Designing a minibinder against a PilZ domain-containing protein

The starting design is an 80-residue minibinder with three helices, set against a helical stretch and nearby loops of a PilZ domain-containing protein from Nitrospirota. Every structure and binding effect described here comes from prediction, not measurement.

Target sequence: MMEQPKPYKREHYRLPLPISYPVMFAGSTAIGEGTLTNLSVLGCTIECETIPPHTPNLLLRLILPDQKESLPIEEAEVRWVDERRIGVQFNKVERAANLRLHGFVWDRMVERLQTIKQQR

Starting binder: QKAEKELEKVFDKVFDKYRKLFFKILDKIIELEEDEEDEDDAKDEILDDLLDEAESFRAKPFYKALSAYVDLKARLKEKQ

Structure prediction before any mutation:
Amino acid sequence: MMEQPKPYKREHYRLPLPISYPVMFAGSTAIGEGTLTNLSVLGCTIECETIPPHTPNLLLRLILPDQKESLPIEEAEVRWVDERRIGVQFNKVERAANLRLHGFVWDRMVERLQTIKQQR
Amino acid sequence: QKAEKELEKVFDKVFDKYRKLFFKILDKIIELEEDEEDEDDAKDEILDDLLDEAESFRAKPFYKALSAYVDLKARLKEKQ
């Protein structure tokens, strides 16, 4: 069993999330839910019981604490599966949702930098 | 309408600059974490500079313009 995703690239670097957040997904043949374990501006990792099929038009709703409304990902694609974890690439995000996504991830990056500085 | 499409093109262009800056800063963080041979004082200065740049980004004029665009679109939606 190949457990490794391909080598890390800065574009696909995903920030570990200290707290798991809900995510709902819908594809052509499956509807399900899971939890986000990491997040980037280009994708995420989801832990879920029901693995969506390899569909290119997966729809996601991220339940993030920065706002009441879910964050919609209009088109996403499963890139890898490892047992109950899936790696998902975001292919289409509306402009408002994308700005929110970048802001959320940016704030998590700043928090990580602050933590690193405090631990030195 | 043509005016709305031109605004969307400006938004996309400015947003692309935002994304490139994000990855530039991220790449420097990764290089810092991988460089175990540097002096602690030099790394502290690099960390301070990165933190200042990252925290100041939201004040940049183009990020303010993107946020205003998003707010305007949301207000127009509420009027219906």

Binder helix 1 runs along target residues Arg95 to Leu113 and reaches loop residues including Arg10, Tyr13 and Val41. Helix 2 meets the target from Gly103 to Arg120, and helix 3 rests on its Ala96 and Leu99. Swaps are made in the binder, and each design is compared with the parent, the best design so far.

The first design, D48E, leaves the modelled interaction about as strong as before. On binder helix 2, either acid forms a salt bridge with target Lys117, so the pairing seems to tolerate the extra length.

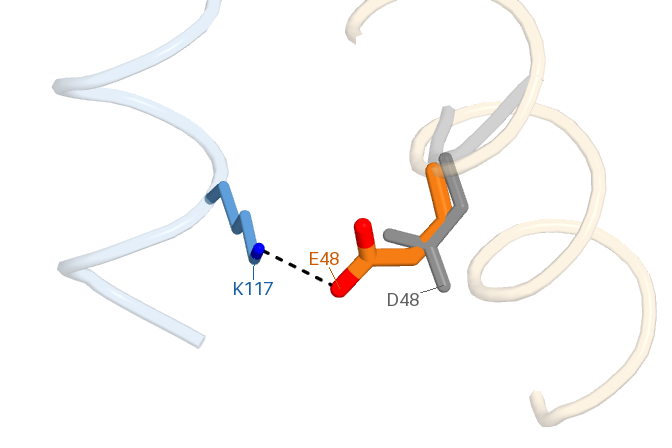
D48E beside target Lys117, with the old side chain gray, the new one orange and target residues blue. Here and below, any dashes link polar atoms that lie close in one sampled model; the text goes by what most predictions agree on, which may be fewer bonds.

F23Q/L50V performs on a par with the parent in silico. Gln23 gives up the phenylalanine's packing against target Arg10, Glu11, Val41 and Leu42, while Val50 settles against target Leu113, which the leucine only grazed. Either both changes matter little or they offset each other.

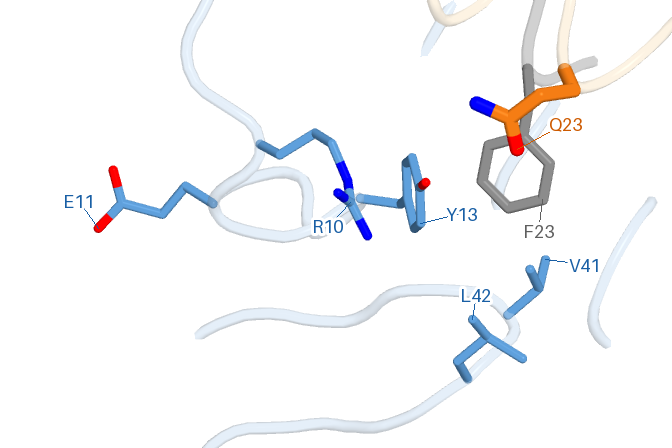
F23Q with target Arg10, Glu11, Tyr13, Val41 and Leu42.

E8T is computed to be neutral. Glu8, early in binder helix 1, forms a salt bridge with target Arg95, which threonine scarcely reaches. The bridge appears dispensable, perhaps because binder Asp12 pairs with the same arginine.

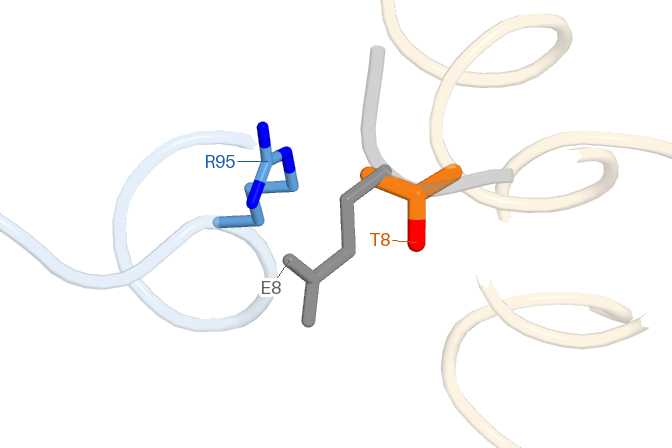
E8T with target Arg95.

With A54D, the modelled interaction gets much weaker. Ala54, on binder helix 2, lies against target Trp106 and hydrogen-bonds to it through the backbone. The aspartate variant has no reliable predicted placement, plausibly because burying a charge among nonpolar side chains is costly.

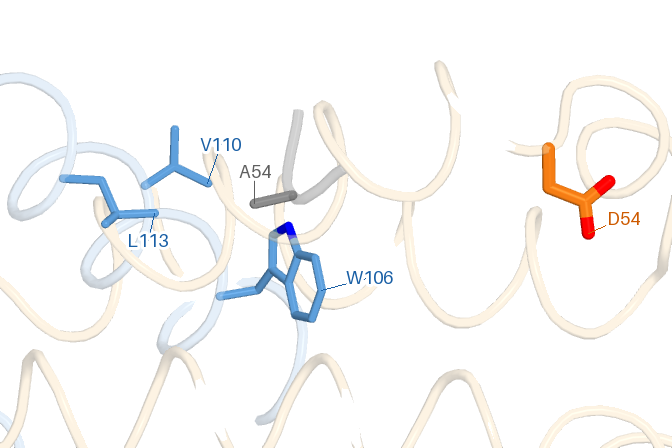
A54D laid onto the parent's pose, with target Trp106, Val110 and Leu113.

Y69R makes no appreciable difference in silico. Both side chains only brush target Arg95 from binder helix 3. Elsewhere, binder Asp12 loses its bridge to Arg95 and Asp27 gains one to target Arg10, with no evident net effect.

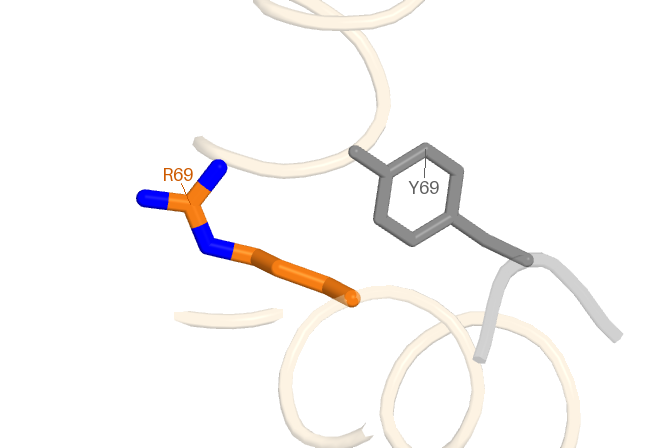
Y69R with the old binder laid onto the new pose and no target residue near enough to draw.

I29L is computed to be favorable, and this design becomes the parent. On binder helix 1, leucine keeps the isoleucine's contacts with target Met109 and Leu113 and adds Arg112. Branching farther from the backbone may fit this surface better, and leucine generally suits helices. Binder Arg19 also gains a hydrogen bond to target His102, and Asp27 a bridge to target Arg10.

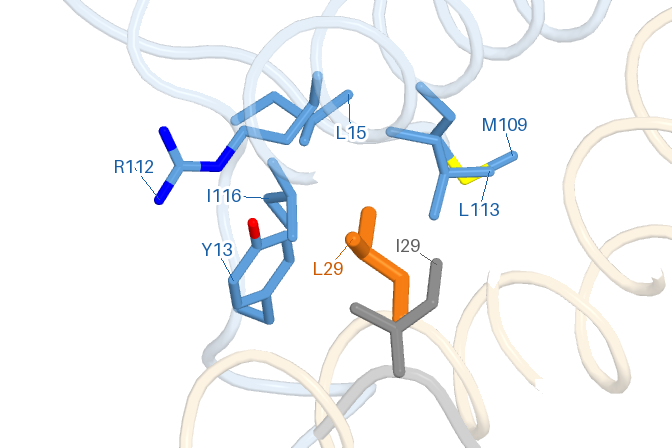
I29L with target Met109, Arg112, Leu113 and their neighbors.

The modelled interaction holds steady with L47V. Leu47, on binder helix 2, touches target Leu113, Ile116 and Lys117, whereas the shorter valine retains only Leu113. The outer contacts seem to contribute little.

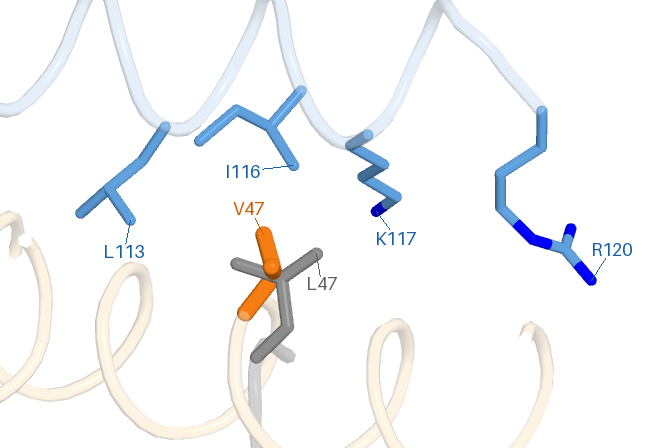
L47V with target Leu113, Ile116, Lys117 and Arg120.

F22G/L26Y underperforms in silico. Phe22, in the middle of binder helix 1, nestles among target Val41, His102, Val105, Trp106 and Met109, and glycine all but empties that site. Tyr26 keeps the leucine's contact with target Tyr13 but trades Met109 for Leu15. Losing the ring is a likely cause, although the pair cannot separate the two swaps.

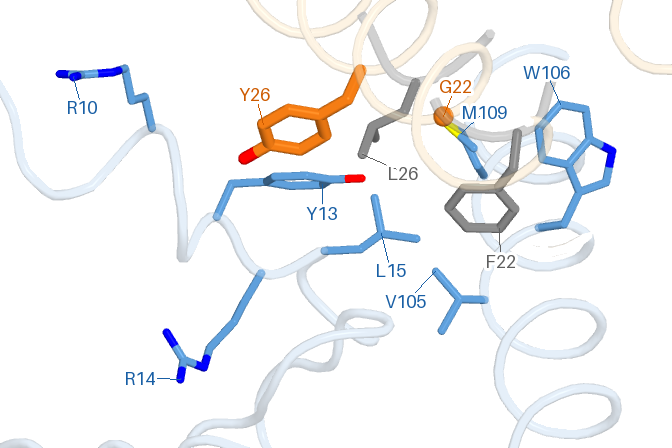
F22G/L26Y with target Tyr13, Leu15, Val105, Trp106, Met109 and their neighbors.

For F22M/D48E, the computed effect is negligible. Met22 loses target Val105 but keeps the ring's other partners, and Glu48 again pairs with target Lys117. A flexible hydrophobic chain can apparently stand in for the ring.

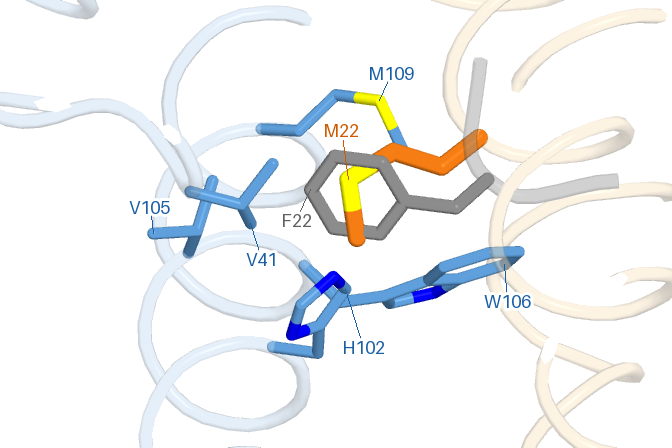
F22M with target Val41, His102, Val105, Trp106 and Met109.

L66P is computed to be strongly unfavorable. Leu66 sits against target Leu99, and the proline variant cannot be placed with confidence. Proline lacks the backbone NH that a helix needs, so it may distort binder helix 3 as well as remove a nonpolar contact.

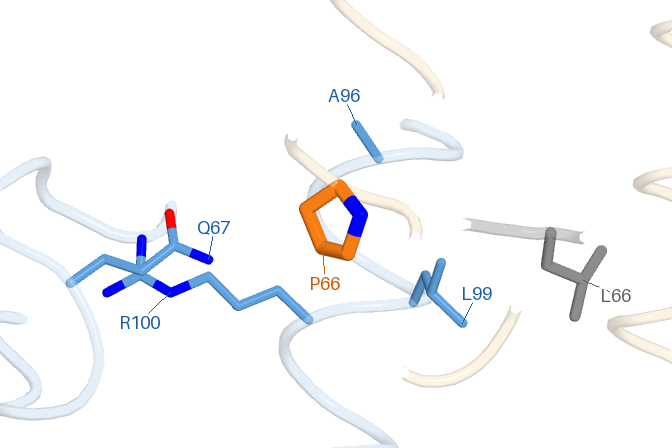
L66P laid onto the parent's pose, with target Gln67, Ala96, Leu99 and Arg100.

Y63R weakens the modelled interaction. Tyr63, also on binder helix 3, covers target Leu99, while arginine instead forms a salt bridge with target Asp107. The ion pair probably does not repay the lost hydrophobic packing.

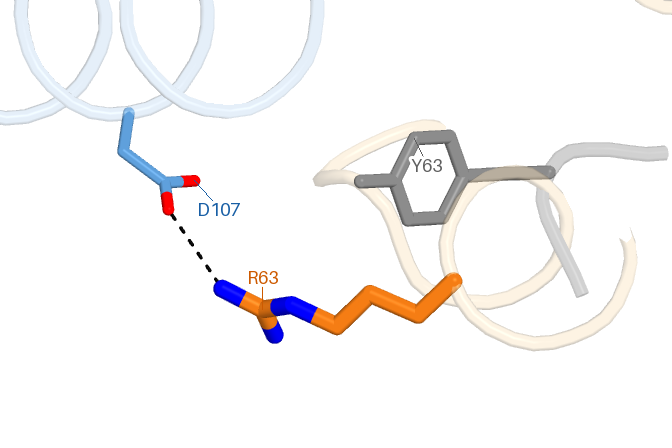
Y63R and target Asp107, with the old binder laid onto the new pose.

A54M outperforms the parent in silico and takes its place, carrying I29L along. Methionine preserves the alanine's backbone hydrogen bond and packing with target Trp106, and extends to Met109, Val110 and Leu113. Read alongside A54D, this suggests that the site has room to spare and prefers a nonpolar occupant.

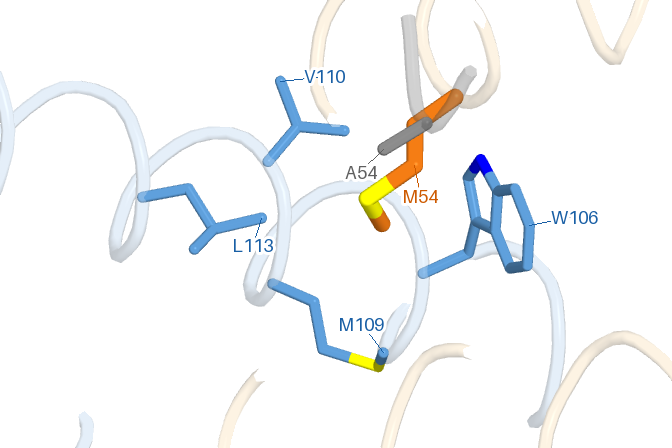
A54M with target Trp106, Met109, Val110 and Leu113.

F22R/L26I falls far below the parent in silico. Arg22 makes only glancing contact with target Val41, Trp106 and Met109, while Ile26 keeps the leucine's contacts with target Arg10, Tyr13 and Met109. Binder contacts with target Arg95 also disappear. A charge in the hydrophobic site is the likelier culprit, though neither swap is tested alone.

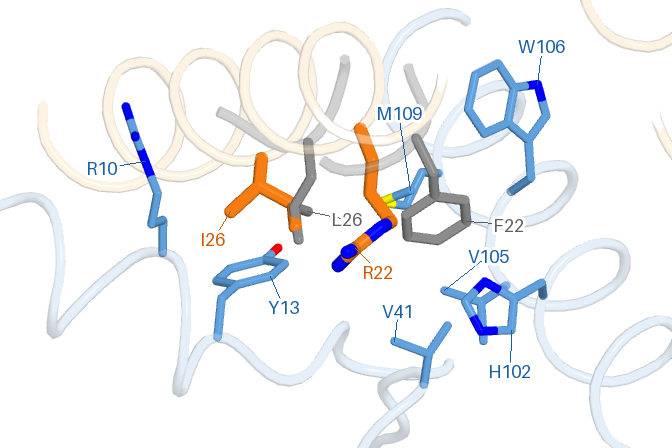
F22R/L26I with target Tyr13, Val41, Trp106, Met109 and their neighbors.

D40E is computed to be unfavorable. This binder loop residue keeps its backbone hydrogen bond to target Arg120 and even adds a salt bridge, so the contacts do not explain the decline.

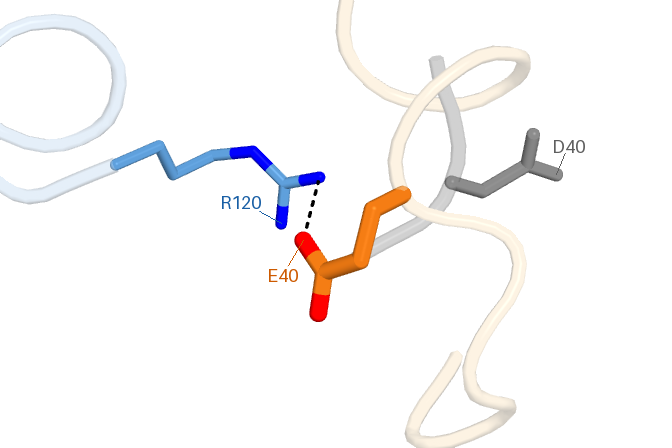
D40E with target Arg120.

The modelled interaction gets far weaker with F15L/D44E. In the parent, Phe15 on binder helix 1 lies across target Asn98, Leu99 and His102, and Asp44 on helix 2 pairs with target Arg120. The variant has no trustworthy placement. Leucine may cover the ring's site poorly, but the longer acid could also be responsible.

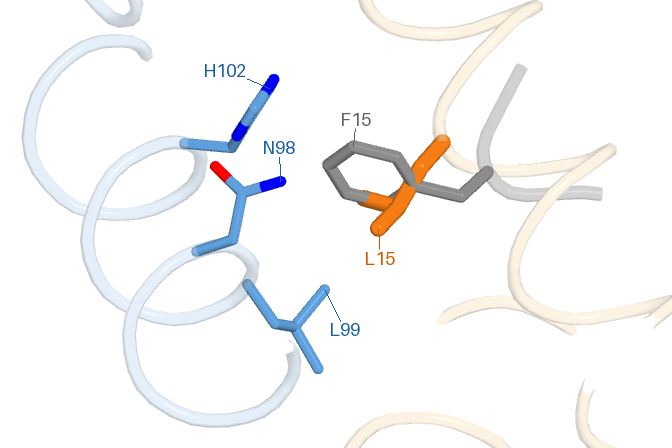
F15L with target Asn98, Leu99 and His102.

E39A/L51Y also underperforms in silico. Ala39, in the binder loop, drops a marginal contact with target Arg120. On helix 2, Tyr51 keeps target Leu113 and Gln114 but exchanges Val110 for Lys117. The bulkier ring may fit this patch less well than leucine, though its share of the effect is uncertain.

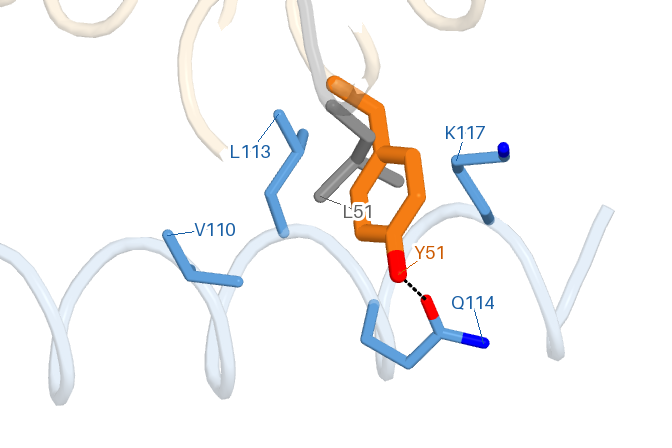
L51Y with target Val110, Leu113, Gln114 and Lys117.

F22Y neither strengthens nor weakens the modelled interaction noticeably. Tyrosine meets the same target residues as phenylalanine, including Val105, Trp106 and Met109, so the site seems to accommodate the hydroxyl without rewarding it.

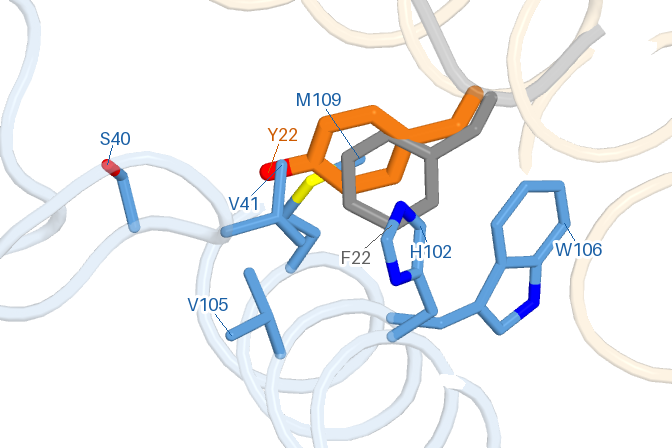
F22Y with target Ser40, Val41, His102, Val105, Trp106 and Met109.

E8A/I25F is computed to be favorable and is kept. Ala8 largely withdraws from target Arg95. Farther along binder helix 1, Phe25 packs against target Trp106 but loses the isoleucine's contact with Met109. Aromatic packing could help, as could alanine's preference for helices, but neither swap can be credited individually.

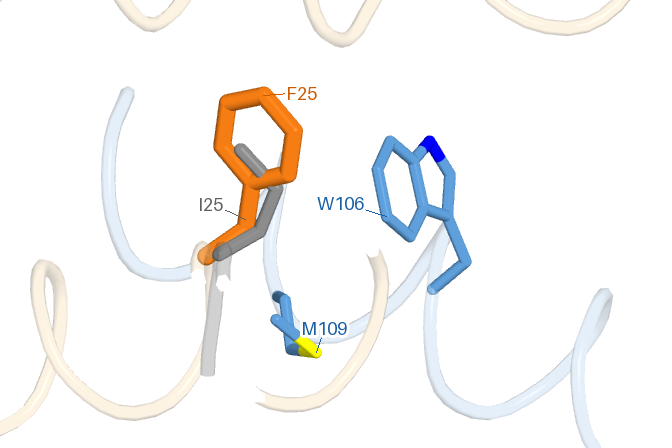
I25F with target Trp106 and Met109.

This last design is the best overall. It carries E8A/I25F/I29L/A54M, has a confidently predicted interface, and far outperforms the starting design in silico.

Final binder: QKAEKELAKVFDKVFDKYRKLFFKFLDKLIELEEDEEDEDDAKDEILDDLLDEMESFRAKPFYKALSAYVDLKARLKEKQ

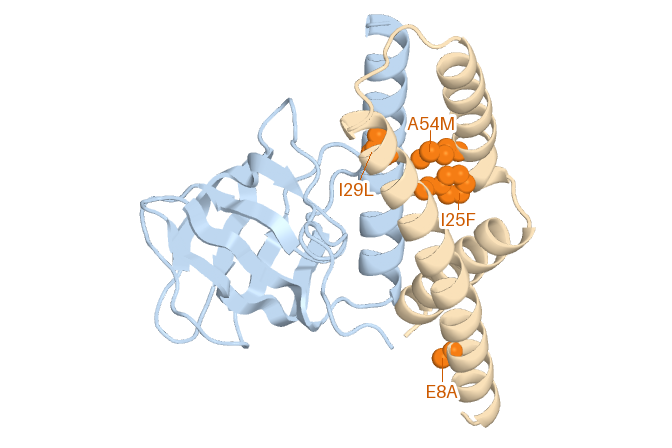
The final complex, with the target pale blue, the binder pale orange and side chains that differ from the start as orange spheres.

For this target, the predictions favor hydrophobic coverage of the helical face bearing Leu99, Trp106, Met109, Val110 and Leu113. On the binder, that means methionine at 54, leucine at 29, and a large uncharged side chain at 22, where phenylalanine, tyrosine and methionine all appear acceptable. Tyr63 and Leu66 are worth keeping over target Leu99. Paired swaps give more tentative support to Phe15, Phe25 and Leu51.

Toward the edges, the predictions tolerate changes at binder positions 8, 47, 48 and 69, though they prefer aspartate to glutamate at 40. They disfavor aspartate at 54, arginine at 63, proline within helix 3, and probably glycine or arginine at 22. An added salt bridge is no assurance of stronger predicted binding, especially when it displaces nonpolar packing.